# A minibinder against CsgE: reading the interface one substitution at a time

A tryptophan closes the target's chain, the only one at this site and its largest aromatic surface. Around it the site mixes greasy helix residues, a loop with a proline and a phenylalanine, and scattered acidic side chains. The target is CsgE, a curli production assembly/transport component from Alteromonadales, possibly one domain of the full protein.

Target sequence: MAQEIPISGLIIDSTISRQGHDFANQLSRFWQDIPNTFGKNVVVKEIILPQAGTQVDVIFDKKIIYRTNFGRRLLPLDEKVNQAVVRLVNAVAQTYAEEENPDLAGDEW

The binder is a 71-residue helical minibinder that meets the target mainly through helices 1 and 3.

Starting binder sequence: SDSEQAEFIRQLIKALIKRFEKKEGGKNKEMRRILEEAKDWLENGSENATKKEILKYFRSFVKKLEKALDQ

The two are predicted to dock like this:
Amino acid sequence: MAQEIPISGLIIDSTISRQGHDFANQLSRFWQDIPNTFGKNVVVKEIILPQAGTQVDVIFDKKIIYRTNFGRRLLPLDEKVNQAVVRLVNAVAQTYAEEENPDLAGDEW
Amino acid sequence: SDSEQAEFIRQLIKALIKRFEKKEGGKNKEMRRILEEAKDWLENGSENATKKEILKYFRSFVKKLEKALDQ
């Protein structure tokens, strides 16, 4: 085992704040359990909104699959991570189904 | 292959169960029910299920999780 970076579990942390890094780190720990993302990356991006706080986007396969804001709401970090986890797993499954069976691309997801 | 696709989806369900048992198992009765049903289905129902049936179960499972997380 010469390399420890998971080929299919990479999350790119592009956040700035401690809350953003904490969110990305927790999402990354879950992502290690996913067997294969087929070379597609997850990006966690932070946008600082003057007077409104921080917006965090989770991007998979060039699409924002989860968006949340820190600083305006008291929603705990764990709950935000849980929401993102479900959205991310669903996006992975949809991408895999579409690549293996294009007829499913028109089905409800 | 259909066998590989089925196993991939089963592993996604297992990963979700692992996450939410650790975080939500003692706090949310509805979450506990959803996770126990999913574990039972993985053990007893998924072995004989077609790929289409597994994907349908997966979509339903995800919807239940989202609802339980959103209240």

In the starting model, the binder's F8, L12 and L16 line the greasy face of helix 1, near the target's I34, P35, V89 and A93. The binder's F58, V62 and L65 do similar work from helix 3, against the target's V86, V89, N90 and A93. Polar contacts sit at the edges, such as the binder's K18 with the target's D33.

Nothing here is measured: the structures are computed, and each outcome comes from comparing how favorably a prediction model rates the interfaces. Each design is compared with the parent sequence, which is replaced only when a design is predicted to do better.

## L69->Y

Thinking about L69->Y, near the end of the binder's helix 3. Is it worth it?

Result: Probably not; binding is predicted to fall, and the parent sequence stays. The binder's L69 rests against the target's N82. Y69 keeps that contact, adds E79 and Q83, and its side chain hydrogen-bonds to the backbone of E79. Elsewhere, the binder's R19 gains a hydrogen bond to the target's Q26. These contacts look like gains, so they do not explain the fall.

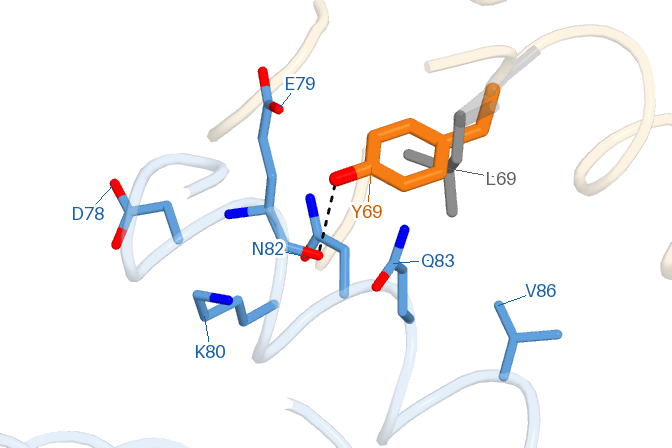
Close-up of L69->Y, with the old side chain in gray, the new one in orange and the target's residues, including E79, N82 and Q83, in blue. Dashes in these pictures mark polar contacts in a single prediction; the text follows the consensus of the predictions, so the two can differ.

## Q5->I + L12->R

Give a call on Q5->I + L12->R, both in the binder's helix 1: keep, cut or indifferent?

Result: Indifferent; predicted binding is about flat, and the parent sequence stays. The binder's Q5 lies against the target's Y96, and I5 adds E100. L12 touches the target's I34, V89 and A93; R12 gives up A93, but its side chain hydrogen-bonds to the backbone of P35 and N36. Meanwhile the binder's K18 loses its salt bridge with the target's D33. Gains and losses may offset, though the pair cannot be separated.

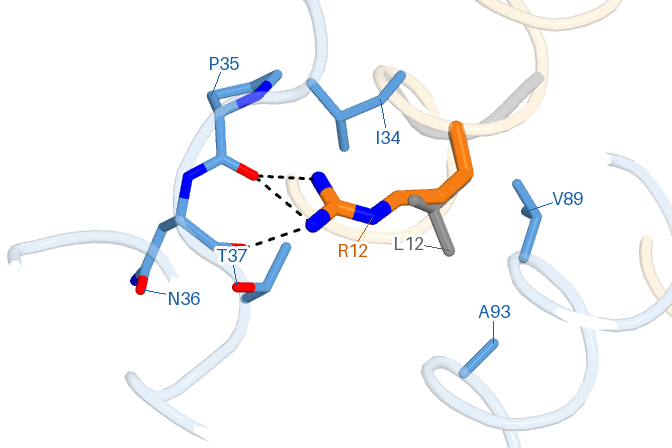
Close-up of L12->R, with the target's I34, P35, N36, V89 and A93 among the residues drawn.

## L16->F + R59->K

Briefly: L16->F in the binder's helix 1, plus R59->K in helix 3, and binding?

Result: Impairs it, by a large predicted margin; the parent sequence stays. The binder's L16 sits against the target's V89, while F16 turns to V85 and V86. R59 has no lasting contact, whereas K59 forms a salt bridge with the target's E108 and lies against W109. The binder's R19 trades its contact with the target's F30 for a hydrogen bond to Q26. The contacts alone do not account for so large a drop, and the blame cannot be divided between the two substitutions.

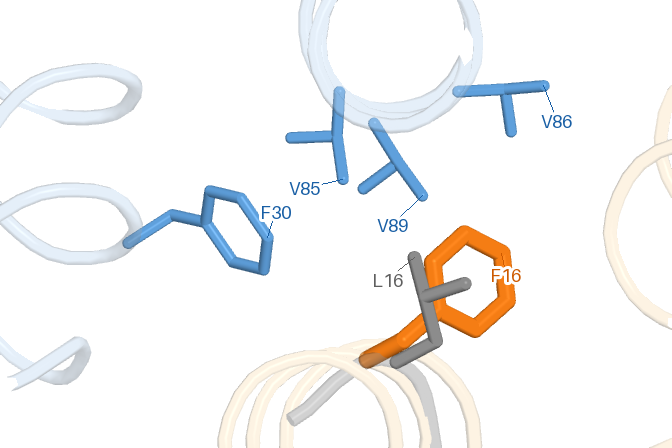
Close-up of L16->F, with the target's F30, V85, V86 and V89 drawn.

## R59->V + K63->R

Thinking about R59->V + K63->R, both in the binder's helix 3. Is the pair worth it?

Result: Probably not; binding is predicted to weaken, and the parent sequence stays. Neither position holds a lasting contact with the target, before or after. The one change listed is a gain, a hydrogen bond from the binder's R19 to the target's Q26. The contacts therefore leave this result unexplained.

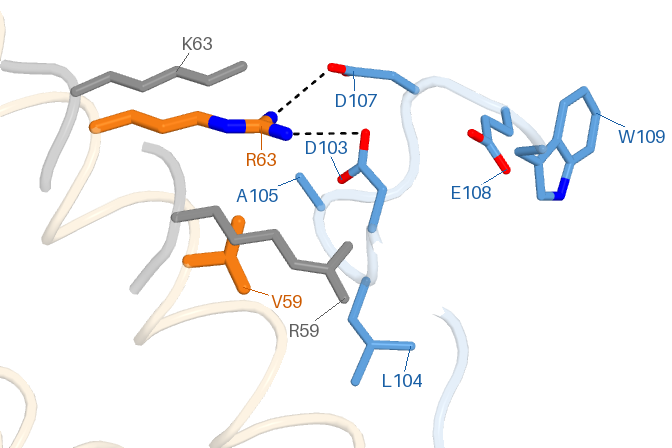
Close-up of R59->V + K63->R, with the target's D107, E108 and W109 among the residues drawn.

## L16->K

Give a call on L16->K, in the middle of the binder's helix 1: keep, cut or indifferent?

Result: Cut; binding is predicted to worsen by a large margin, and the parent sequence stays. The binder's L16 lies against the target's V89. With K16, the model no longer places the side chain reliably, so no new contact can be read. A likely reason is polarity: a charged lysine is a poor replacement for leucine beside a nonpolar valine.

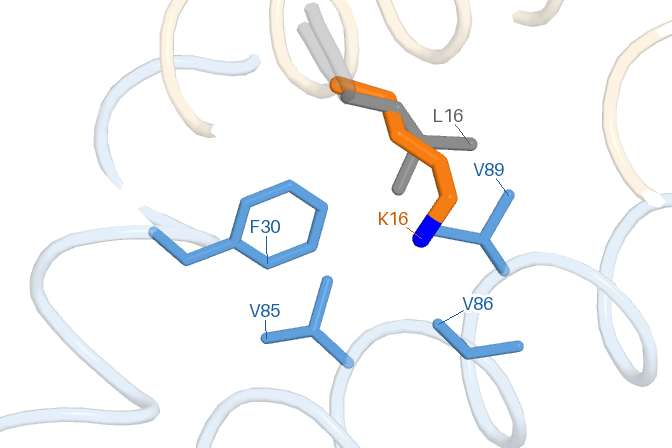
Close-up of L16->K, with the target's F30, V85, V86 and V89 drawn.

## Q11->H + L16->K

Briefly: Q11->H + L16->K, both in the binder's helix 1, and binding?

Result: Impairs it, again by a large predicted margin; the parent sequence stays. The binder's Q11 touches the target's P35 and L16 touches V89, but neither H11 nor K16 is placed reliably. Since L16->K alone already brings a large predicted loss, it probably accounts for much of this one. H11 does not rescue the design, and its own effect stays unknown.

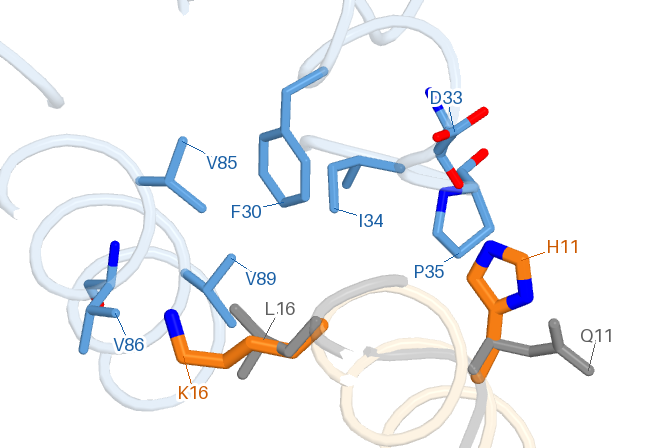
Close-up of L16->K + Q11->H, laid onto the earlier design's pose, with the target's F30, D33, P35 and V89 among the residues drawn.

## I54->V + R59->F

Thinking about I54->V + R59->F, both in the binder's helix 3. Worth making?

Result: Not for binding; no real change is expected, and the parent sequence stays. Position 54 has no lasting contact with either side chain. R59 has none either, but F59 settles against the target's N90, A93, Q94 and A97. The contacts do not show why this new surface brings no predicted gain.

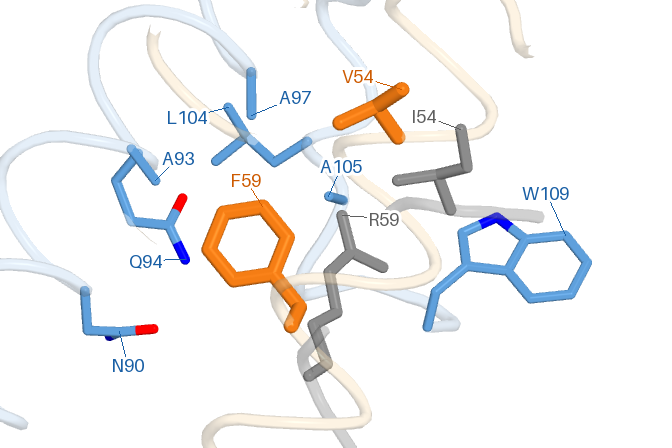
Close-up of R59->F + I54->V, with the target's N90, A93, Q94 and A97 among the residues drawn.

## R59->H + L65->F

Give a call on R59->H + L65->F, both in the binder's helix 3: keep, cut or indifferent?

Result: Cut; binding is predicted to worsen, and the parent sequence stays. R59 makes no lasting contact, while H59 touches the target's E98 and hydrogen-bonds to it. L65 lies against the target's V86, and so does F65. Nothing is visibly lost, so the contacts do not explain the drop, and the two substitutions cannot be told apart.

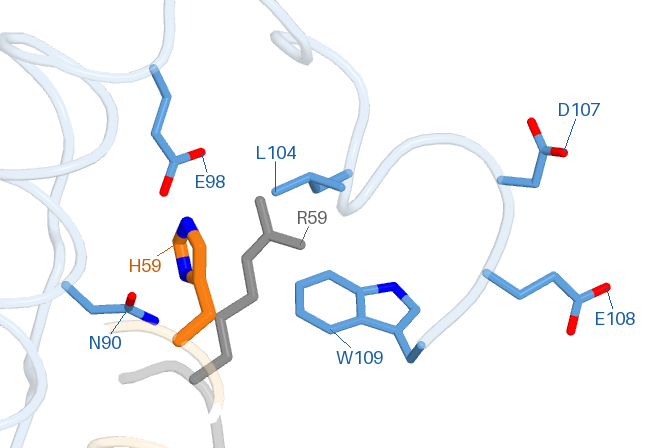
Close-up of R59->H, with the target's N90, E98, E108 and W109 among the residues drawn.

## K23->R + R59->K

Briefly: K23->R in the loop after the binder's helix 1, plus R59->K in helix 3, and binding?

Result: Improves it, by prediction; this design becomes the parent sequence. The binder's K23 only grazes the target's D78 and N82, whereas R23 forms a salt bridge with D78. R59 has no lasting contact, and K59 rests against the target's W109. The binder's K51 also gains a hydrogen bond to the target's N101. Opposite charges at R23 and D78 may help, but the pair shares the credit.

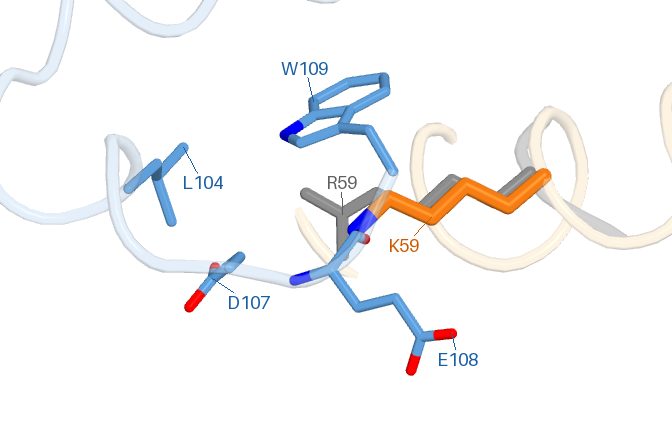
Close-up of R59->K, with the target's L104, D107, E108 and W109 drawn.

## L12->M

Thinking about L12->M, in the binder's helix 1. Is it worth it?

Result: Not for binding; little change is expected, and the parent sequence stays. The binder's L12 touches the target's I34, V89 and A93; M12 keeps V89, gains V92 and loses the other two. Nearby, the binder's F8 lets go of the target's P35 and N36, while Q5 gains a hydrogen bond to E99. Both side chains are nonpolar, which may be why the swap is tolerated.

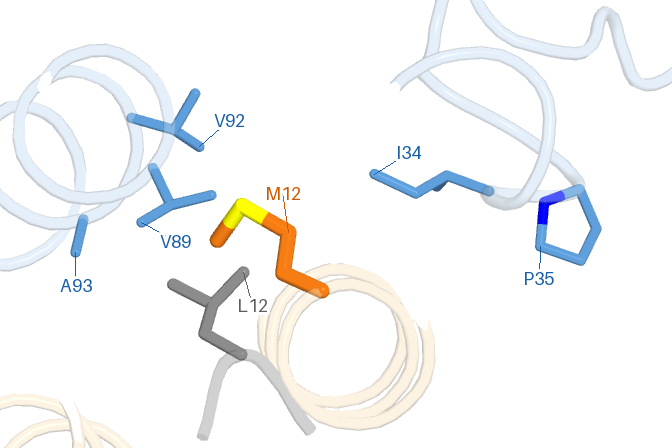
Close-up of L12->M, with the target's I34, P35, V89, V92 and A93 drawn.

## R19->M + F20->L

Give a call on R19->M + F20->L, side by side near the end of the binder's helix 1: keep, cut or indifferent?

Result: Indifferent; predicted binding is about flat, and the parent sequence stays. The binder's R19 lies against the target's F30 and hydrogen-bonds to N82. M19 keeps F30 and adds V85, but loses that hydrogen bond. F20 touches the target's N82 and V86, and L20 only N82. The binder's R23 gains hydrogen bonds to Q26 and to the backbone of D78. Gains and losses may balance, but the pair hides each one's share.

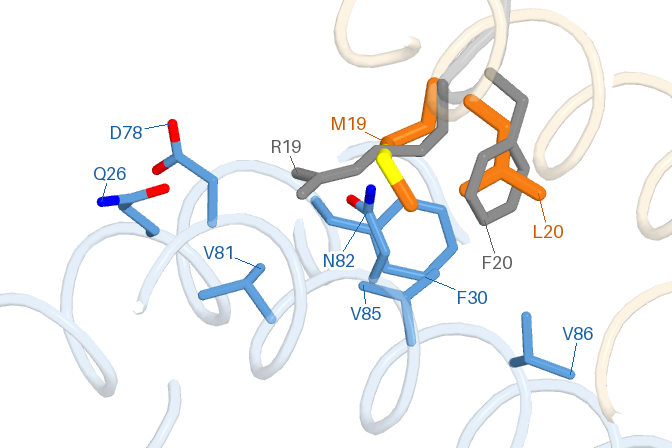
Close-up of R19->M + F20->L, with the target's F30, N82, V85 and V86 among the residues drawn.

## R19->F

Briefly: R19->F, near the end of the binder's helix 1, and binding?

Result: Improves it, by prediction; this design becomes the parent sequence. The binder's R19 rests against the target's F30 and hydrogen-bonds to N82. F19 gives up the hydrogen bond but lies against F30, N82 and V85. The binder's R23 also gains hydrogen bonds to Q26 and to the backbone of D78. A nonpolar aromatic ring probably suits the greasy F30 and V85 better than a charged arginine does.

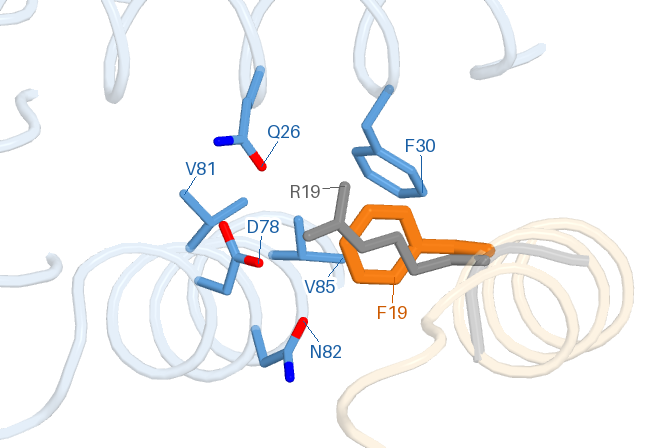
Close-up of R19->F, with the target's F30, N82 and V85 among the residues drawn.

## K59->F

Thinking about K59->F, in the binder's helix 3. Would it pay?

Result: Probably not; binding is predicted to fall, and the parent sequence stays. The binder's K59 lies against the target's W109, and its side chain hydrogen-bonds to the backbone of E108. F59 leaves both for N90, A93, Q94 and A97. The binder's Q5 also loses its contact with E100 and its hydrogen bond to N101. Phenylalanine's side chain cannot hydrogen-bond as lysine's does, which may be part of the cost.

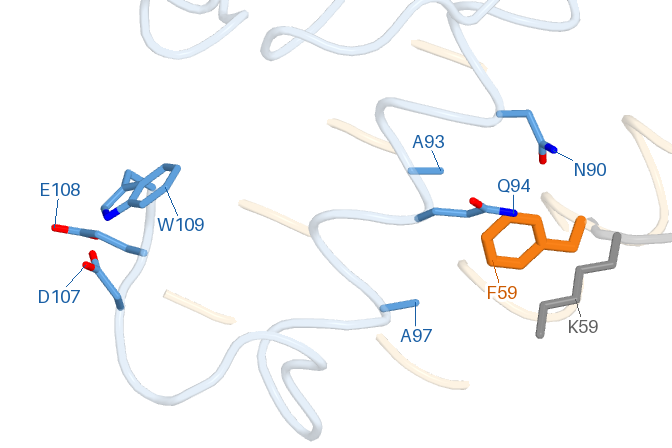
Close-up of K59->F, with the target's N90, A93, E108 and W109 among the residues drawn.

## K18->R

Give a call on K18->R, in the binder's helix 1: keep, cut or indifferent?

Result: Indifferent; predicted binding is about flat, and the parent sequence stays. The binder's K18 lies against the target's D33 and forms a salt bridge with it. R18 carries the same positive charge but only skims D33. The loss of the salt bridge costs little by prediction, which suggests that it adds little here.

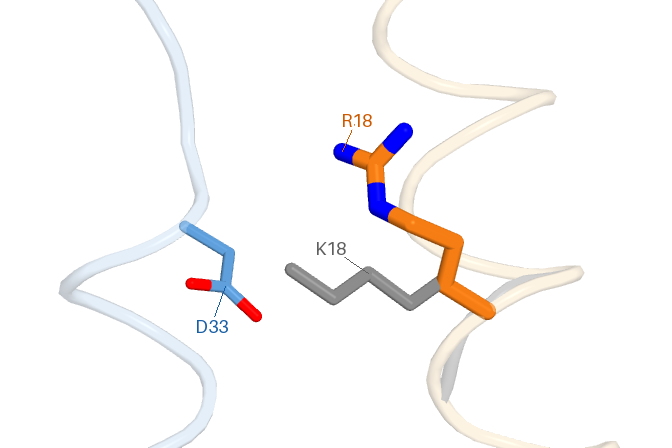
Close-up of K18->R, with the target's D33 drawn.

## K18->R + V62->L

Briefly: K18->R in the binder's helix 1, plus V62->L in helix 3, and binding?

Result: No real effect is predicted, and the parent sequence stays. R18 now has no lasting contact with the target's D33. The binder's V62 touches the target's N90, and L62 touches both N90 and V86. The binder's L55 reaches W109, but Q5 loses its hydrogen bond to N101 and F58 its contact with N90. These small trades may cancel out.

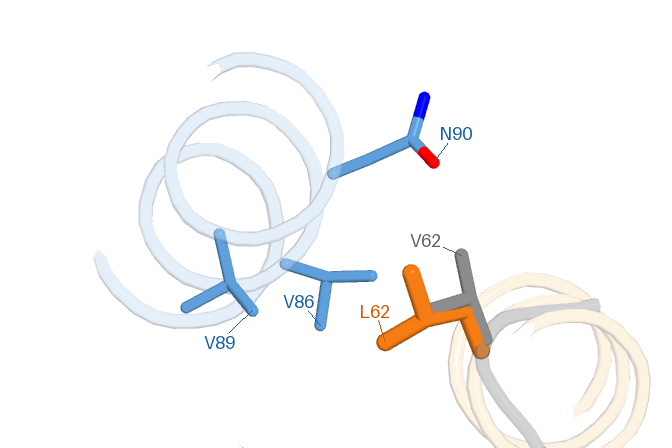
Close-up of V62->L, with the target's V86, V89 and N90 drawn.

## K59->F + K63->R

Thinking about K59->F + K63->R, both in the binder's helix 3. Is it worth it?

Result: Probably not; binding is predicted to weaken, and the parent sequence stays. F59 again swaps the target's E108 and W109 for N90, A93, Q94 and A97. Position 63 has no lasting contact with either side chain. K59->F alone is also predicted to weaken binding, so it likely accounts for the fall here, and R63 does not make up for it.

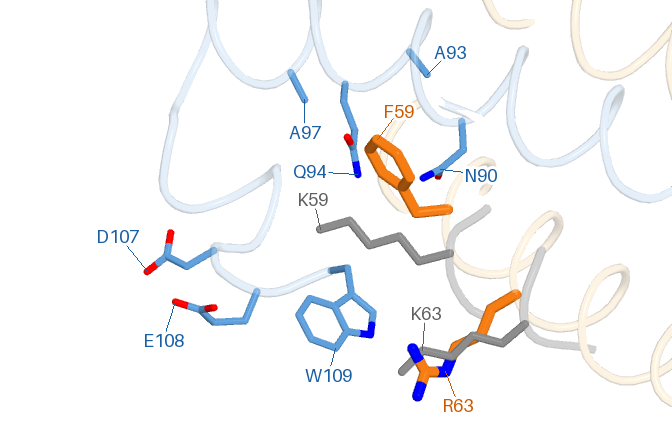
Close-up of K59->F + K63->R, with the target's N90, A93, E108 and W109 among the residues drawn.

## V62->L

Give a call on V62->L by itself, in the binder's helix 3: keep, cut or indifferent?

Result: Indifferent; predicted binding is about flat, and the parent sequence stays. V62 and L62 both rest against the target's N90. Around them, the binder's L55 gains W109 and L16 gains F30, while Q5 loses its hydrogen bond to N101 and L12 its contact with V92. One nonpolar side chain replaces another, which fits the small effect.

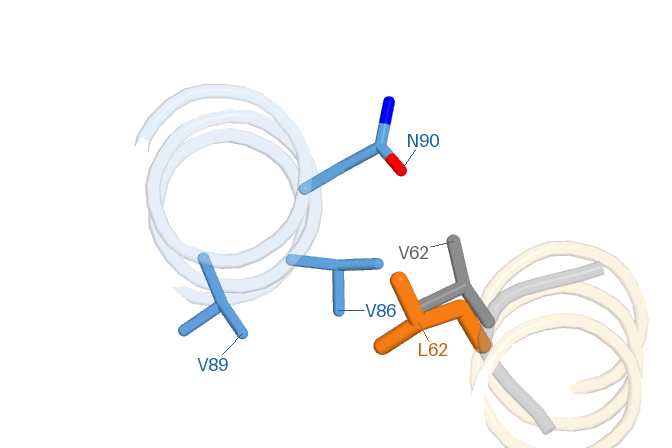
Close-up of V62->L on its own, with the target's V86, V89 and N90 drawn.

## The overall best design

The best design is the starting binder with R19->F, K23->R and R59->K. It is predicted to bind better than the start, and its modelled interface is confident.

Final binder sequence: SDSEQAEFIRQLIKALIKFFEKREGGKNKEMRRILEEAKDWLENGSENATKKEILKYFKSFVKKLEKALDQ

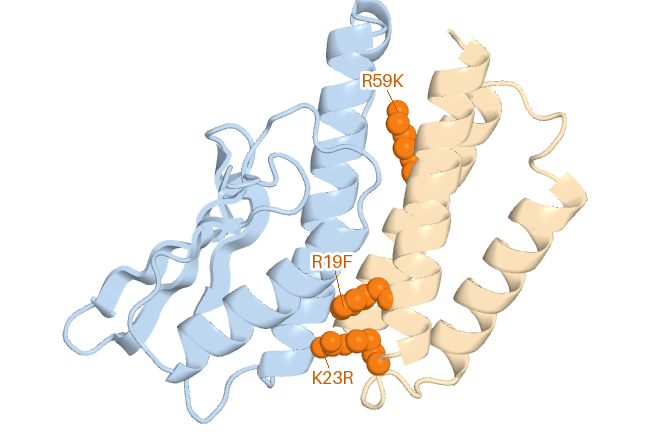
The whole final complex, with the target in pale blue, the binder in pale orange and the side chains that differ from the start shown as orange spheres.

## What this target wants from a binder

The predictions favor a greasy stripe along the binder's helix 1. Position 16, beside the target's V89, favors leucine: lysine there brings a large predicted loss, and phenylalanine shares in another, though only alongside R59->K. Position 12 accepts leucine or methionine. Position 19 favors phenylalanine, against the target's F30, N82 and V85.

At the edges, the predictions favor well-placed positive charge. Arginine at position 23 can pair with the target's D78, and lysine at position 59 can lie against W109 and hydrogen-bond to the backbone of E108. These two arrived together, so their separate shares are unknown. In the improved binder, though, replacing K59 with phenylalanine is predicted to cost binding. Charge alone is no guarantee: the salt bridge from K18 to the target's D33 can be lost with little predicted effect.

On helix 3, position 62 takes valine or leucine equally well, next to the target's N90. Position 69 favors leucine over tyrosine, for reasons the contacts do not show. The predictions thus advise against putting a charge into the greasy stripe, and against counting contacts as if each were a gain: several designs add them and are still predicted to do no better, or worse.